# Fitting a minibinder to a Eubacteriales nucleotidyltransferase

Let's begin with a phenylalanine. It sits on a helix of our target, a predicted nucleotidyltransferase from Eubacteriales, and offers its oily ring to a site that also holds lysines and acidic loops. Facing it is a three-helix minibinder of 69 residues.

Here is the target: MVQTNAVKENINKLINDLQKKNIRVSYIVLYGSHAKGRAGKDSDIDIAVISPDFGQNPLNDSKVVYKSIFNLDIEPNFDVKTFSLEEFEKNNHYFVKEIKRTGKKIYPSV

And here is the starting binder: DEERERKKTAKKYLKIIFRIIENQLRKRANGKSKEERDAAYDRLERLKSQIPKNLDDDEIFALFDELLD

Modelled complex:
């Protein structure tokens, strides 16, 4: 896994801001080229954000996360996919299976 | 300068707009064939290459506000 201190700090900022908005964060999974250690300097950082508070309105789920990223002035590299906890645990979406197969859970950290 | 910052912000907004659209597209693609999903992604990529060349910054800001309201 290629993960800088800046990326970890920004992930923590995002989690904290989402929690202030009463959005619980169950997992954050890094996937794509960054998970495989092949990312270039300008590549997007692909993350999945999983919450039991997501799922009813996926458009709104995405809007809330990107609002937090924007307001925190986090570097705009994050490309975010949102999933409900149920979707993720039960593999109820085709892309969840791919994220689980190729990704690395970076939150919670052990 | 102020104009350079506005263009930087507009580019950031446009990137966010497309990422939100892509997330929704992927959600709605569940249950579709790989061919159907790939075709939808190709269309989105074509739109992403065409749209930014003709929108000024104010049009991008208005689109962002409409999407995120």

All the structures and binding effects we'll discuss are model predictions, and experiments might show something different.

That phenylalanine is target F70. The binder's first helix runs past it and along the target strand from F78 to F83, ending near target H93 and Y94. Each mutant is made from the best design so far, which we'll call the parent sequence.

## K27E, R37E and L68K

We annotate K27E, R37E and L68K together as sharply reducing predicted affinity. In the parent sequence, binder K27 forms a salt bridge with target E87, while binder R37 and L68 rest against target Y94 and K63, respectively. A glutamate facing E87 could be repelled, but the mutant cannot be placed reliably, so that remains an inference. We keep the starting sequence.

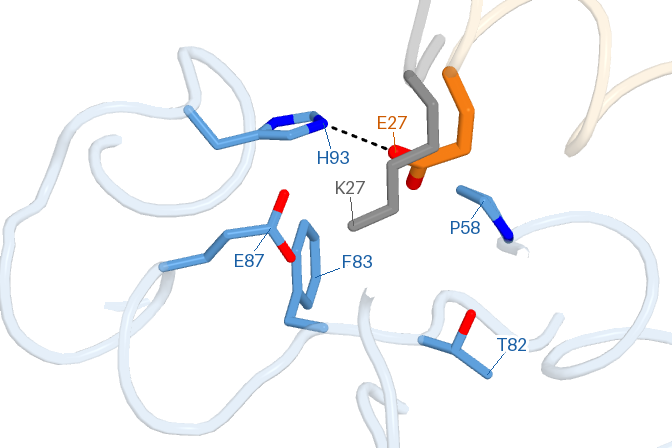
K27E is shown with the old side chain gray, the new one orange, and target P58, T82, F83, E87 and H93 blue. Here and below, any dashes link polar atoms that lie close in one sampled model; the text follows the consensus of the predictions, so the two can differ.

## E22Q and N23D

When we apply E22Q and N23D, binding is expected to weaken greatly. On helix 1, binder E22 sits near the like charge of target D79, and binder N23 hydrogen-bonds to target T82. Neutralizing E22 looks harmless, but aspartate at 23 trades a hydrogen-bond donor for a charge that may be costly to bury. With no dependable pose, we cannot check this. Neither substitution stays.

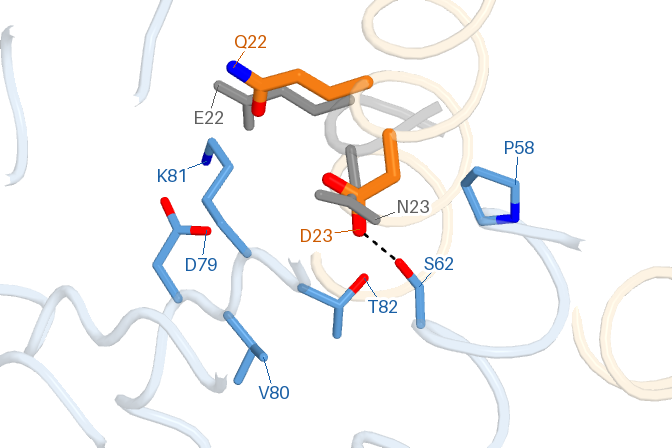
N23D and E22Q appear with target S62, D79, K81 and T82.

## R19Q, K27R and A29Y

For R19Q, K27R and A29Y, the predicted effect on binding is unfavorable. Binder R19 pairs with target D44 and hydrogen-bonds to the target backbone; glutamine is shorter and cannot form that salt bridge. The other substitutions add bulk at the end of helix 1. The mutant's placement is uncertain, as is the cause, and we keep the parent sequence.

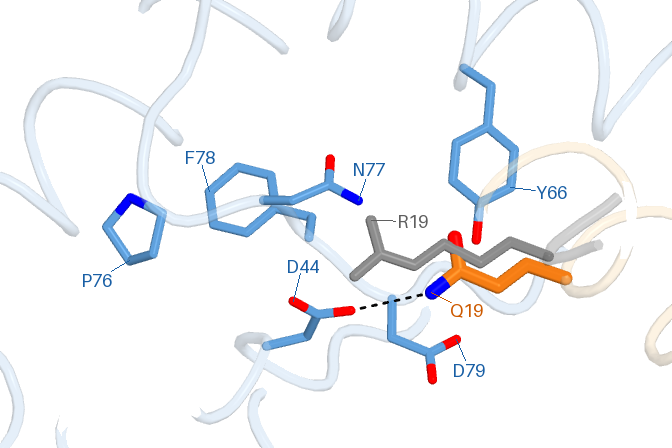
R19Q is drawn among target D44, Y66, P76, F78 and D79.

## K27H

We evaluate K27H alone, and the computed call on binding is favorable. Histidine gives up the salt bridge to target E87, but keeps the packing against target P58 and F83 and the hydrogen bond to the T82 backbone. It also reaches target H93. A compact ring plausibly suits this ring-lined corner better than a flexible lysine. H27 joins the parent sequence.

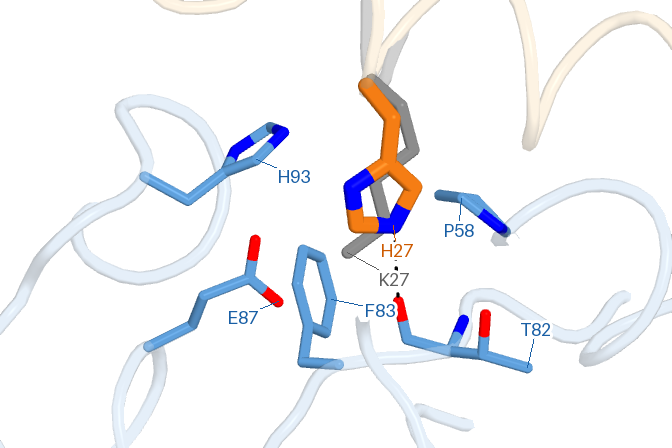
K27H is shown beside target P58, T82, F83, E87 and H93.

## L67Y

In our calculations, L67Y is predicted to weaken binding. Binder L67, on helix 3, lies against target K63 and hydrogen-bonds to it through its own backbone. Tyrosine only grazes target K63 and L59, and binder H27 loses touch with target H93. The larger ring may be harder to seat here. We keep leucine.

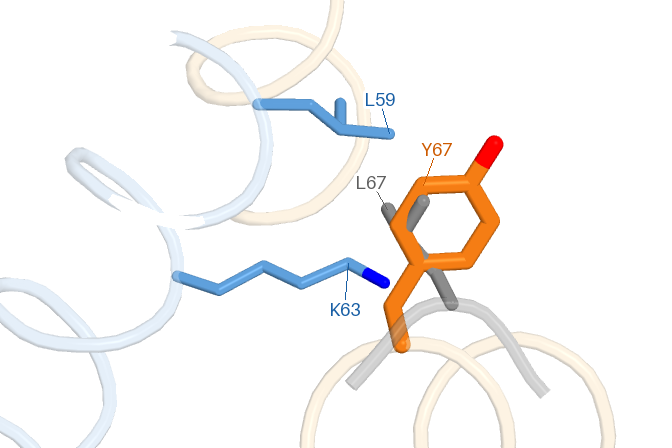
L67Y appears with target L59 and K63.

## K8R, R19H and R26M

With the parent sequence as our baseline, K8R, R19H and R26M raise predicted affinity. Binder position 8 makes no lasting contact before or after. Binder H19 replaces the salt bridge to target D44 with a hydrogen bond and stays against target Y66 and D79.

At 26, methionine removes a positive charge beside target K81 and adds packing against target F83 and H93. Relieving that repulsion is an attractive explanation, though nothing here isolates it. We carry all three forward.

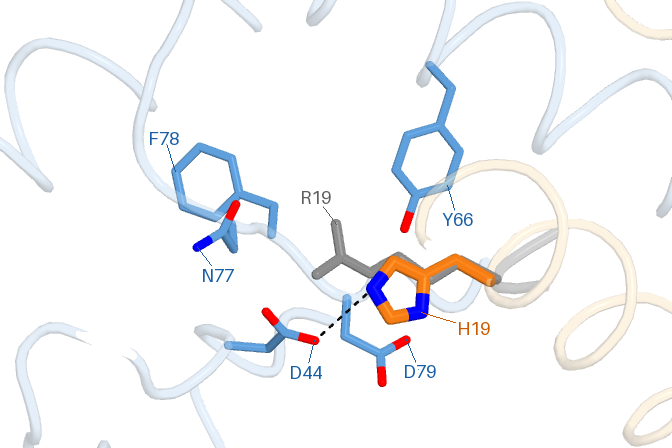
R19H is drawn with target D44, Y66, F78 and D79.

## N30L and F64L

We annotate N30L with F64L as strongly reducing modelled affinity. Binder N30, in the loop after helix 1, hydrogen-bonds to the backbone of target N92 and Y94; leucine keeps only packing against target H93. On helix 3, binder F64 meets target F70, whereas L64 has no stable partner on the target. Either loss could matter, and the parent sequence stands.

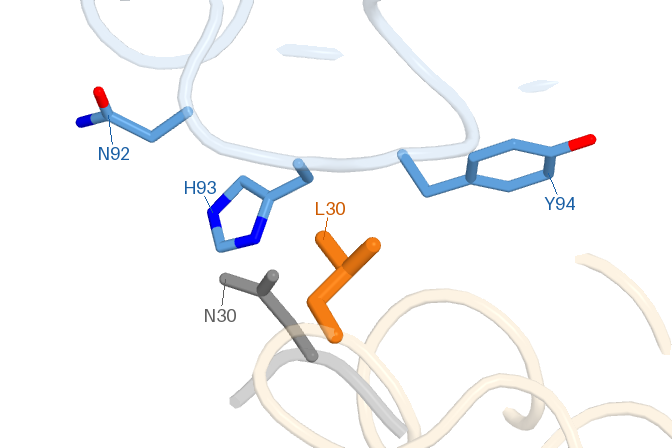
N30L is shown next to target N92, H93 and Y94.

## Y13M and L68M

With Y13M and L68M applied, binding is expected to strengthen. Binder M13 covers target F70, as tyrosine did. Binder M68 retains leucine's contacts with target K67 and extends to target Y66, while binder I16 gains contact with F70. Flexible methionines may settle more closely around these aromatic rings. Both enter the parent sequence.

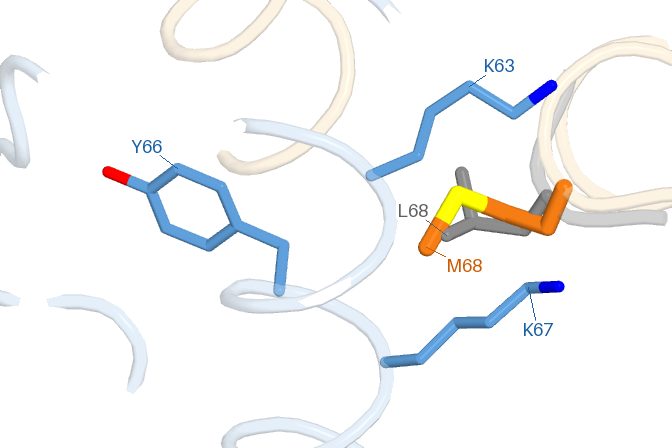
L68M appears alongside target K63, Y66 and K67.

## F64I

For F64I alone, the predicted effect on binding is strongly unfavorable. Isoleucine loses the contact with target F70. Nearby, binder L67 loses its backbone hydrogen bond to target K63, and binder M68 leaves target Y66. Here we can assign the cost to one position. Being hydrophobic is apparently insufficient, and the ring may help position helix 3. We keep F64.

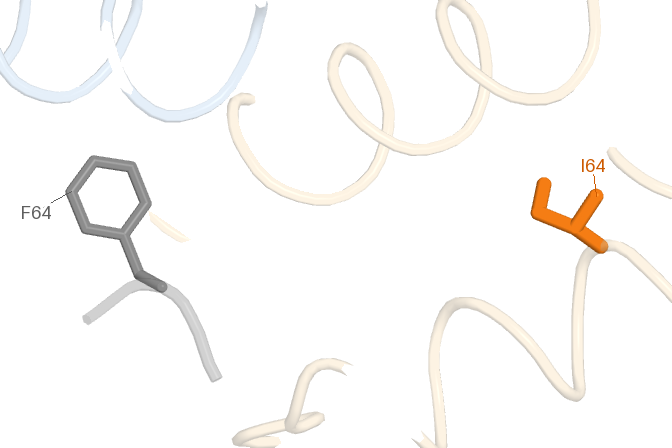
F64I is shown with the old binder laid onto the new pose and no target residue near enough to draw.

## M26Q, N30V and F64Q

We evaluate M26Q, N30V and F64Q, and the computed call on binding is very unfavorable. Binder Q26 hydrogen-bonds to target H93 but gives up methionine's packing against target Y94 and F95. Binder V30 lacks asparagine's hydrogen bonds, and Q64 parts from target F70. Losing that ring might explain much of the drop, although the other changes may contribute. None is retained.

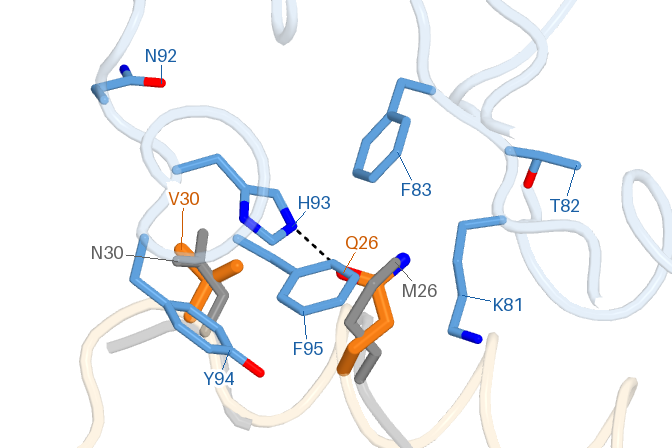
M26Q and N30V are drawn with target K81, F83, H93, Y94 and F95.

## N23F, A29K and R37H

Our calculations predict that N23F, A29K and R37H weaken binding severely. Binder N23 hydrogen-bonds to target P58 and T82, whereas phenylalanine merely leans on target S62. Binder positions 29 and 37 both lose target Y94, and binder M26 loses target K81 and F83. A bulky ring at 23 may disturb this end of the helix. The parent sequence stays.

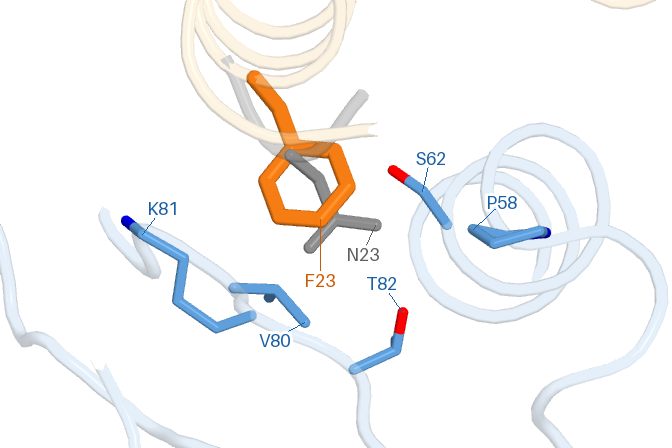
N23F appears among target P58, S62, K81 and T82.

## F64E and M68W

Relative to the parent sequence, F64E and M68W lower predicted affinity steeply. Binder W68 adds packing against target K63 but loses the backbone hydrogen bond to target K67. Binder E64 no longer holds target F70. A carboxylate is presumably a poor replacement for a ring here, consistent with the other nonaromatic residues at 64. We take neither substitution.

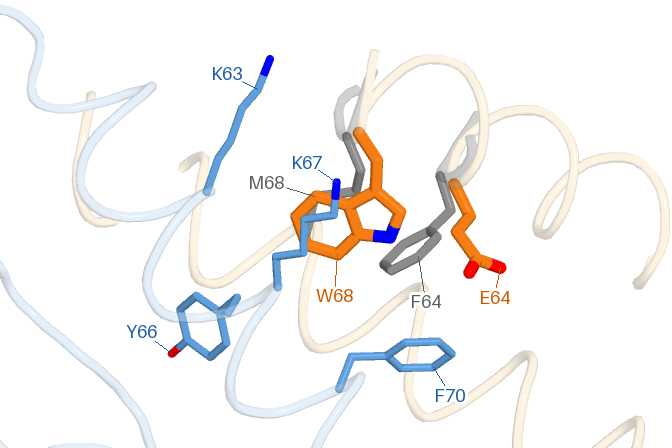
M68W and F64E are shown with target K63, Y66, K67 and F70.

## N23Q, R37H and L67Y

We annotate N23Q, R37H and L67Y as reducing predicted affinity. The local contacts don't explain why: binder Q23 preserves asparagine's partners, H37 hydrogen-bonds to target Y94, and Y67 still holds target K63. Elsewhere, however, binder Q24, M26 and Y41 lose hydrogen bonds to the target, and L67Y has already fared worse alone. We leave the parent sequence unchanged.

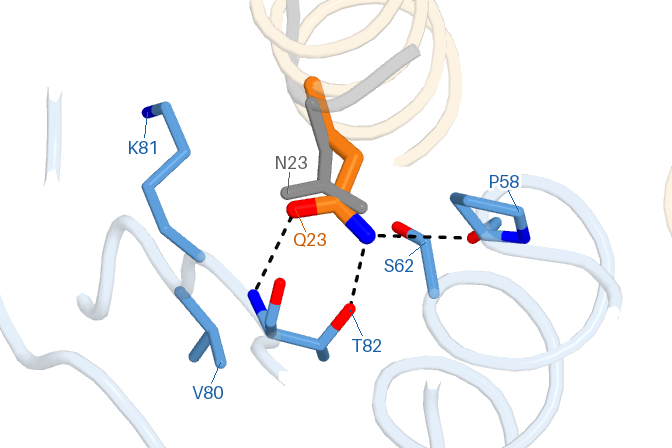
N23Q is drawn beside target P58, S62, K81 and T82.

## K15M and N30H

When we apply K15M and N30H, binding is expected to stay about the same. Binder M15 exchanges a salt bridge with target D44 for added packing against target N77. Binder H30 keeps the hydrogen bond to the target Y94 backbone but loses the one to N92. These losses may be small or compensated. Neither substitution is carried forward.

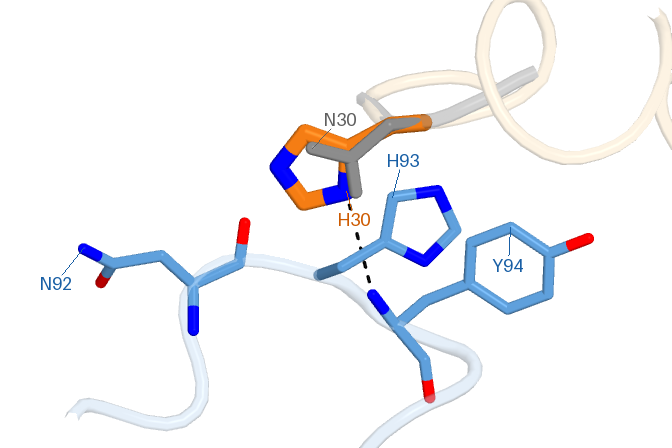
N30H appears with target N92, H93 and Y94.

## N23L and F64Y

For N23L with F64Y, the predicted effect on binding is roughly neutral. Binder L23 forfeits asparagine's hydrogen bonds but nestles against target S62, K81 and T82, suggesting that a neutral side chain of similar size can serve. Binder Y64 only brushes target F70, yet retains an aromatic ring. The two effects could also offset each other. We stay with the parent sequence.

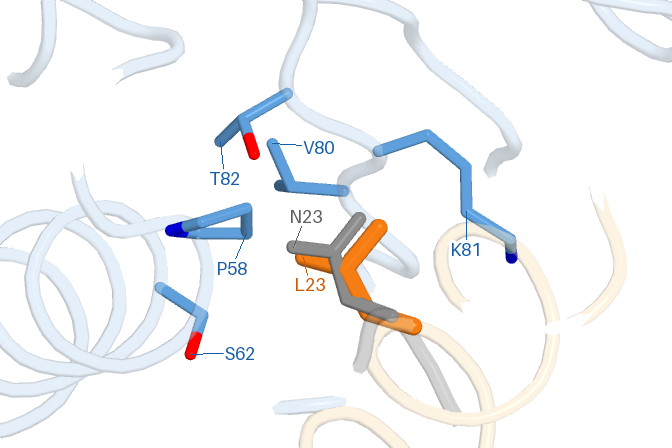
N23L is shown among target P58, S62, K81 and T82.

## A29E, P52A and F64Y

We evaluate A29E, P52A and F64Y, and the computed call on binding is favorable. The contacts offer little explanation. Binder E29 and Y64 only skim target Y94 and F70, respectively, where their predecessors packed, and binder position 52 has no persistent contact either way. Replacing proline with alanine may steady helix 2, but we cannot separate the contributions. All three join the parent sequence.

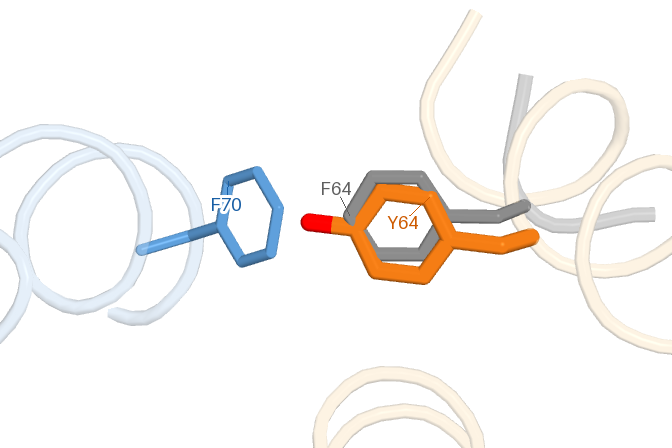
F64Y is drawn with target F70.

## N30A, E35K and D42A

In our calculations, N30A, E35K and D42A leave predicted binding about unchanged. Binder A30 still touches target H93 and Y94, without asparagine's hydrogen bonds. Binder positions 35 and 42, on helix 2, make no regular target contact in either form. So those hydrogen bonds look dispensable, which points toward position 64 in the earlier mutants containing N30L and N30V. We keep the parent sequence.

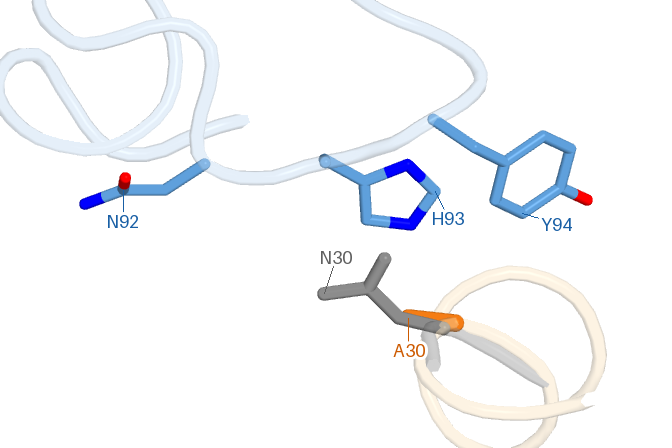
N30A appears next to target N92, H93 and Y94.

## K15L, M26D and N30D

Against the parent sequence, K15L, M26D and N30D lower predicted affinity greatly. Binder D26 gains a salt bridge with target K81 but loses target F83 and H93. Binder L15 cannot pair with target D44, and binder D30 loses the bond to target N92. The new charge pair seemingly fails to repay the lost contacts and the cost of placing a carboxylate among rings. We adopt none of them.

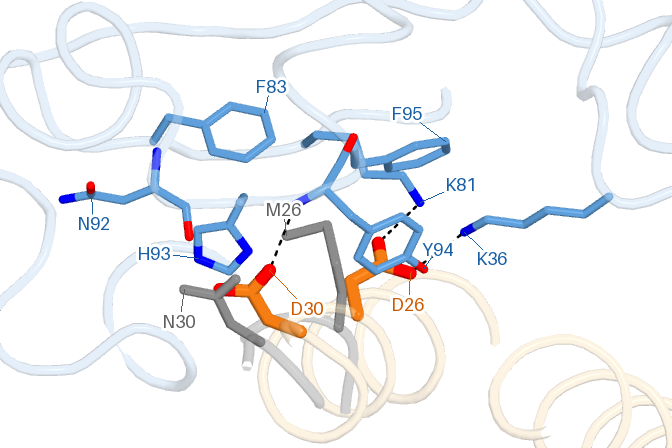
M26D and N30D are shown with target K81, F83, N92, H93, Y94 and F95.

## K12E, K15R and N30D

We annotate K12E, K15R and N30D as reducing modelled affinity. Binder K12 pairs with target D73, hydrogen-bonds to the target I74 backbone and lies across target F70; glutamate touches only target P76. Binder R15 preserves the salt bridge to target D44, while D30 again loses target N92. Charge reversal beside an acidic loop is a likely contributor, though it is not isolated. The parent sequence stands.

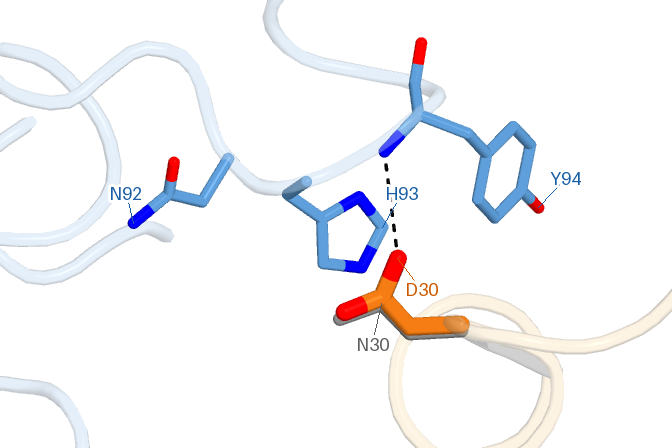
N30D is drawn beside target N92, H93 and Y94.

## What this target asks of a binder

Our best design is the mutant that adds A29E, P52A and F64Y to the earlier K27H, K8R, R19H, R26M, Y13M and L68M. It is predicted to bind far better than the start, with a confidently modelled interface.

Its sequence is: DEERERKRTAKKMLKIIFHIIENQLMHRENGKSKEERDAAYDRLERLKSQIAKNLDDDEIFALYDELMD

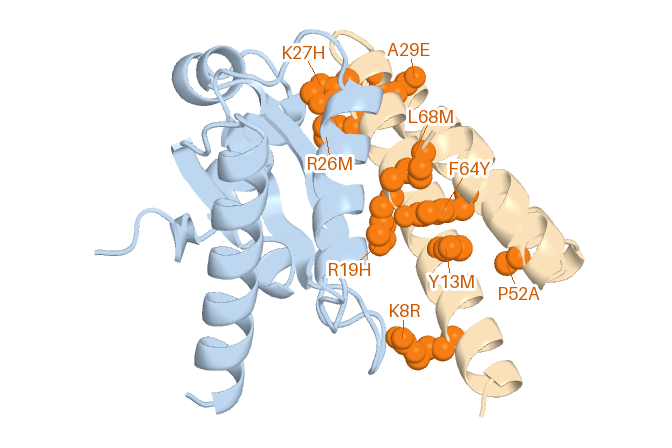
The final complex shows the target in pale blue and the binder in pale orange, with side chains that differ from the start as orange spheres.

Binder helix 1 carries most of the interface. At its beginning, the predictions favor a design with positive side chains facing the target's acids: binder R8, K12 and K15 meet target E75, D73 and D44, although methionine seems tolerated at 15. Hydrophobic binder M13, I16 and I20 then cover the target helix bearing Y66 and F70, while binder H19 hydrogen-bonds to target D44.

Farther along the binder, the predictions favor a modest, neutral side chain at 23, methionine at 26 between target K81 and the neighboring rings, and histidine at 27 against target P58 and F83. Binder position 30 appears more forgiving, accepting alanine or histidine. On helix 3, they favor phenylalanine or tyrosine at 64, leucine at 67 and methionine at 68.

What should we avoid? The clearest predicted costs come from losing the aromatic ring at binder position 64 and putting tyrosine at 67. Acids at 12, 23, 26 or 27, and phenylalanine at 23, also look unfavorable, though we see each only alongside other substitutions.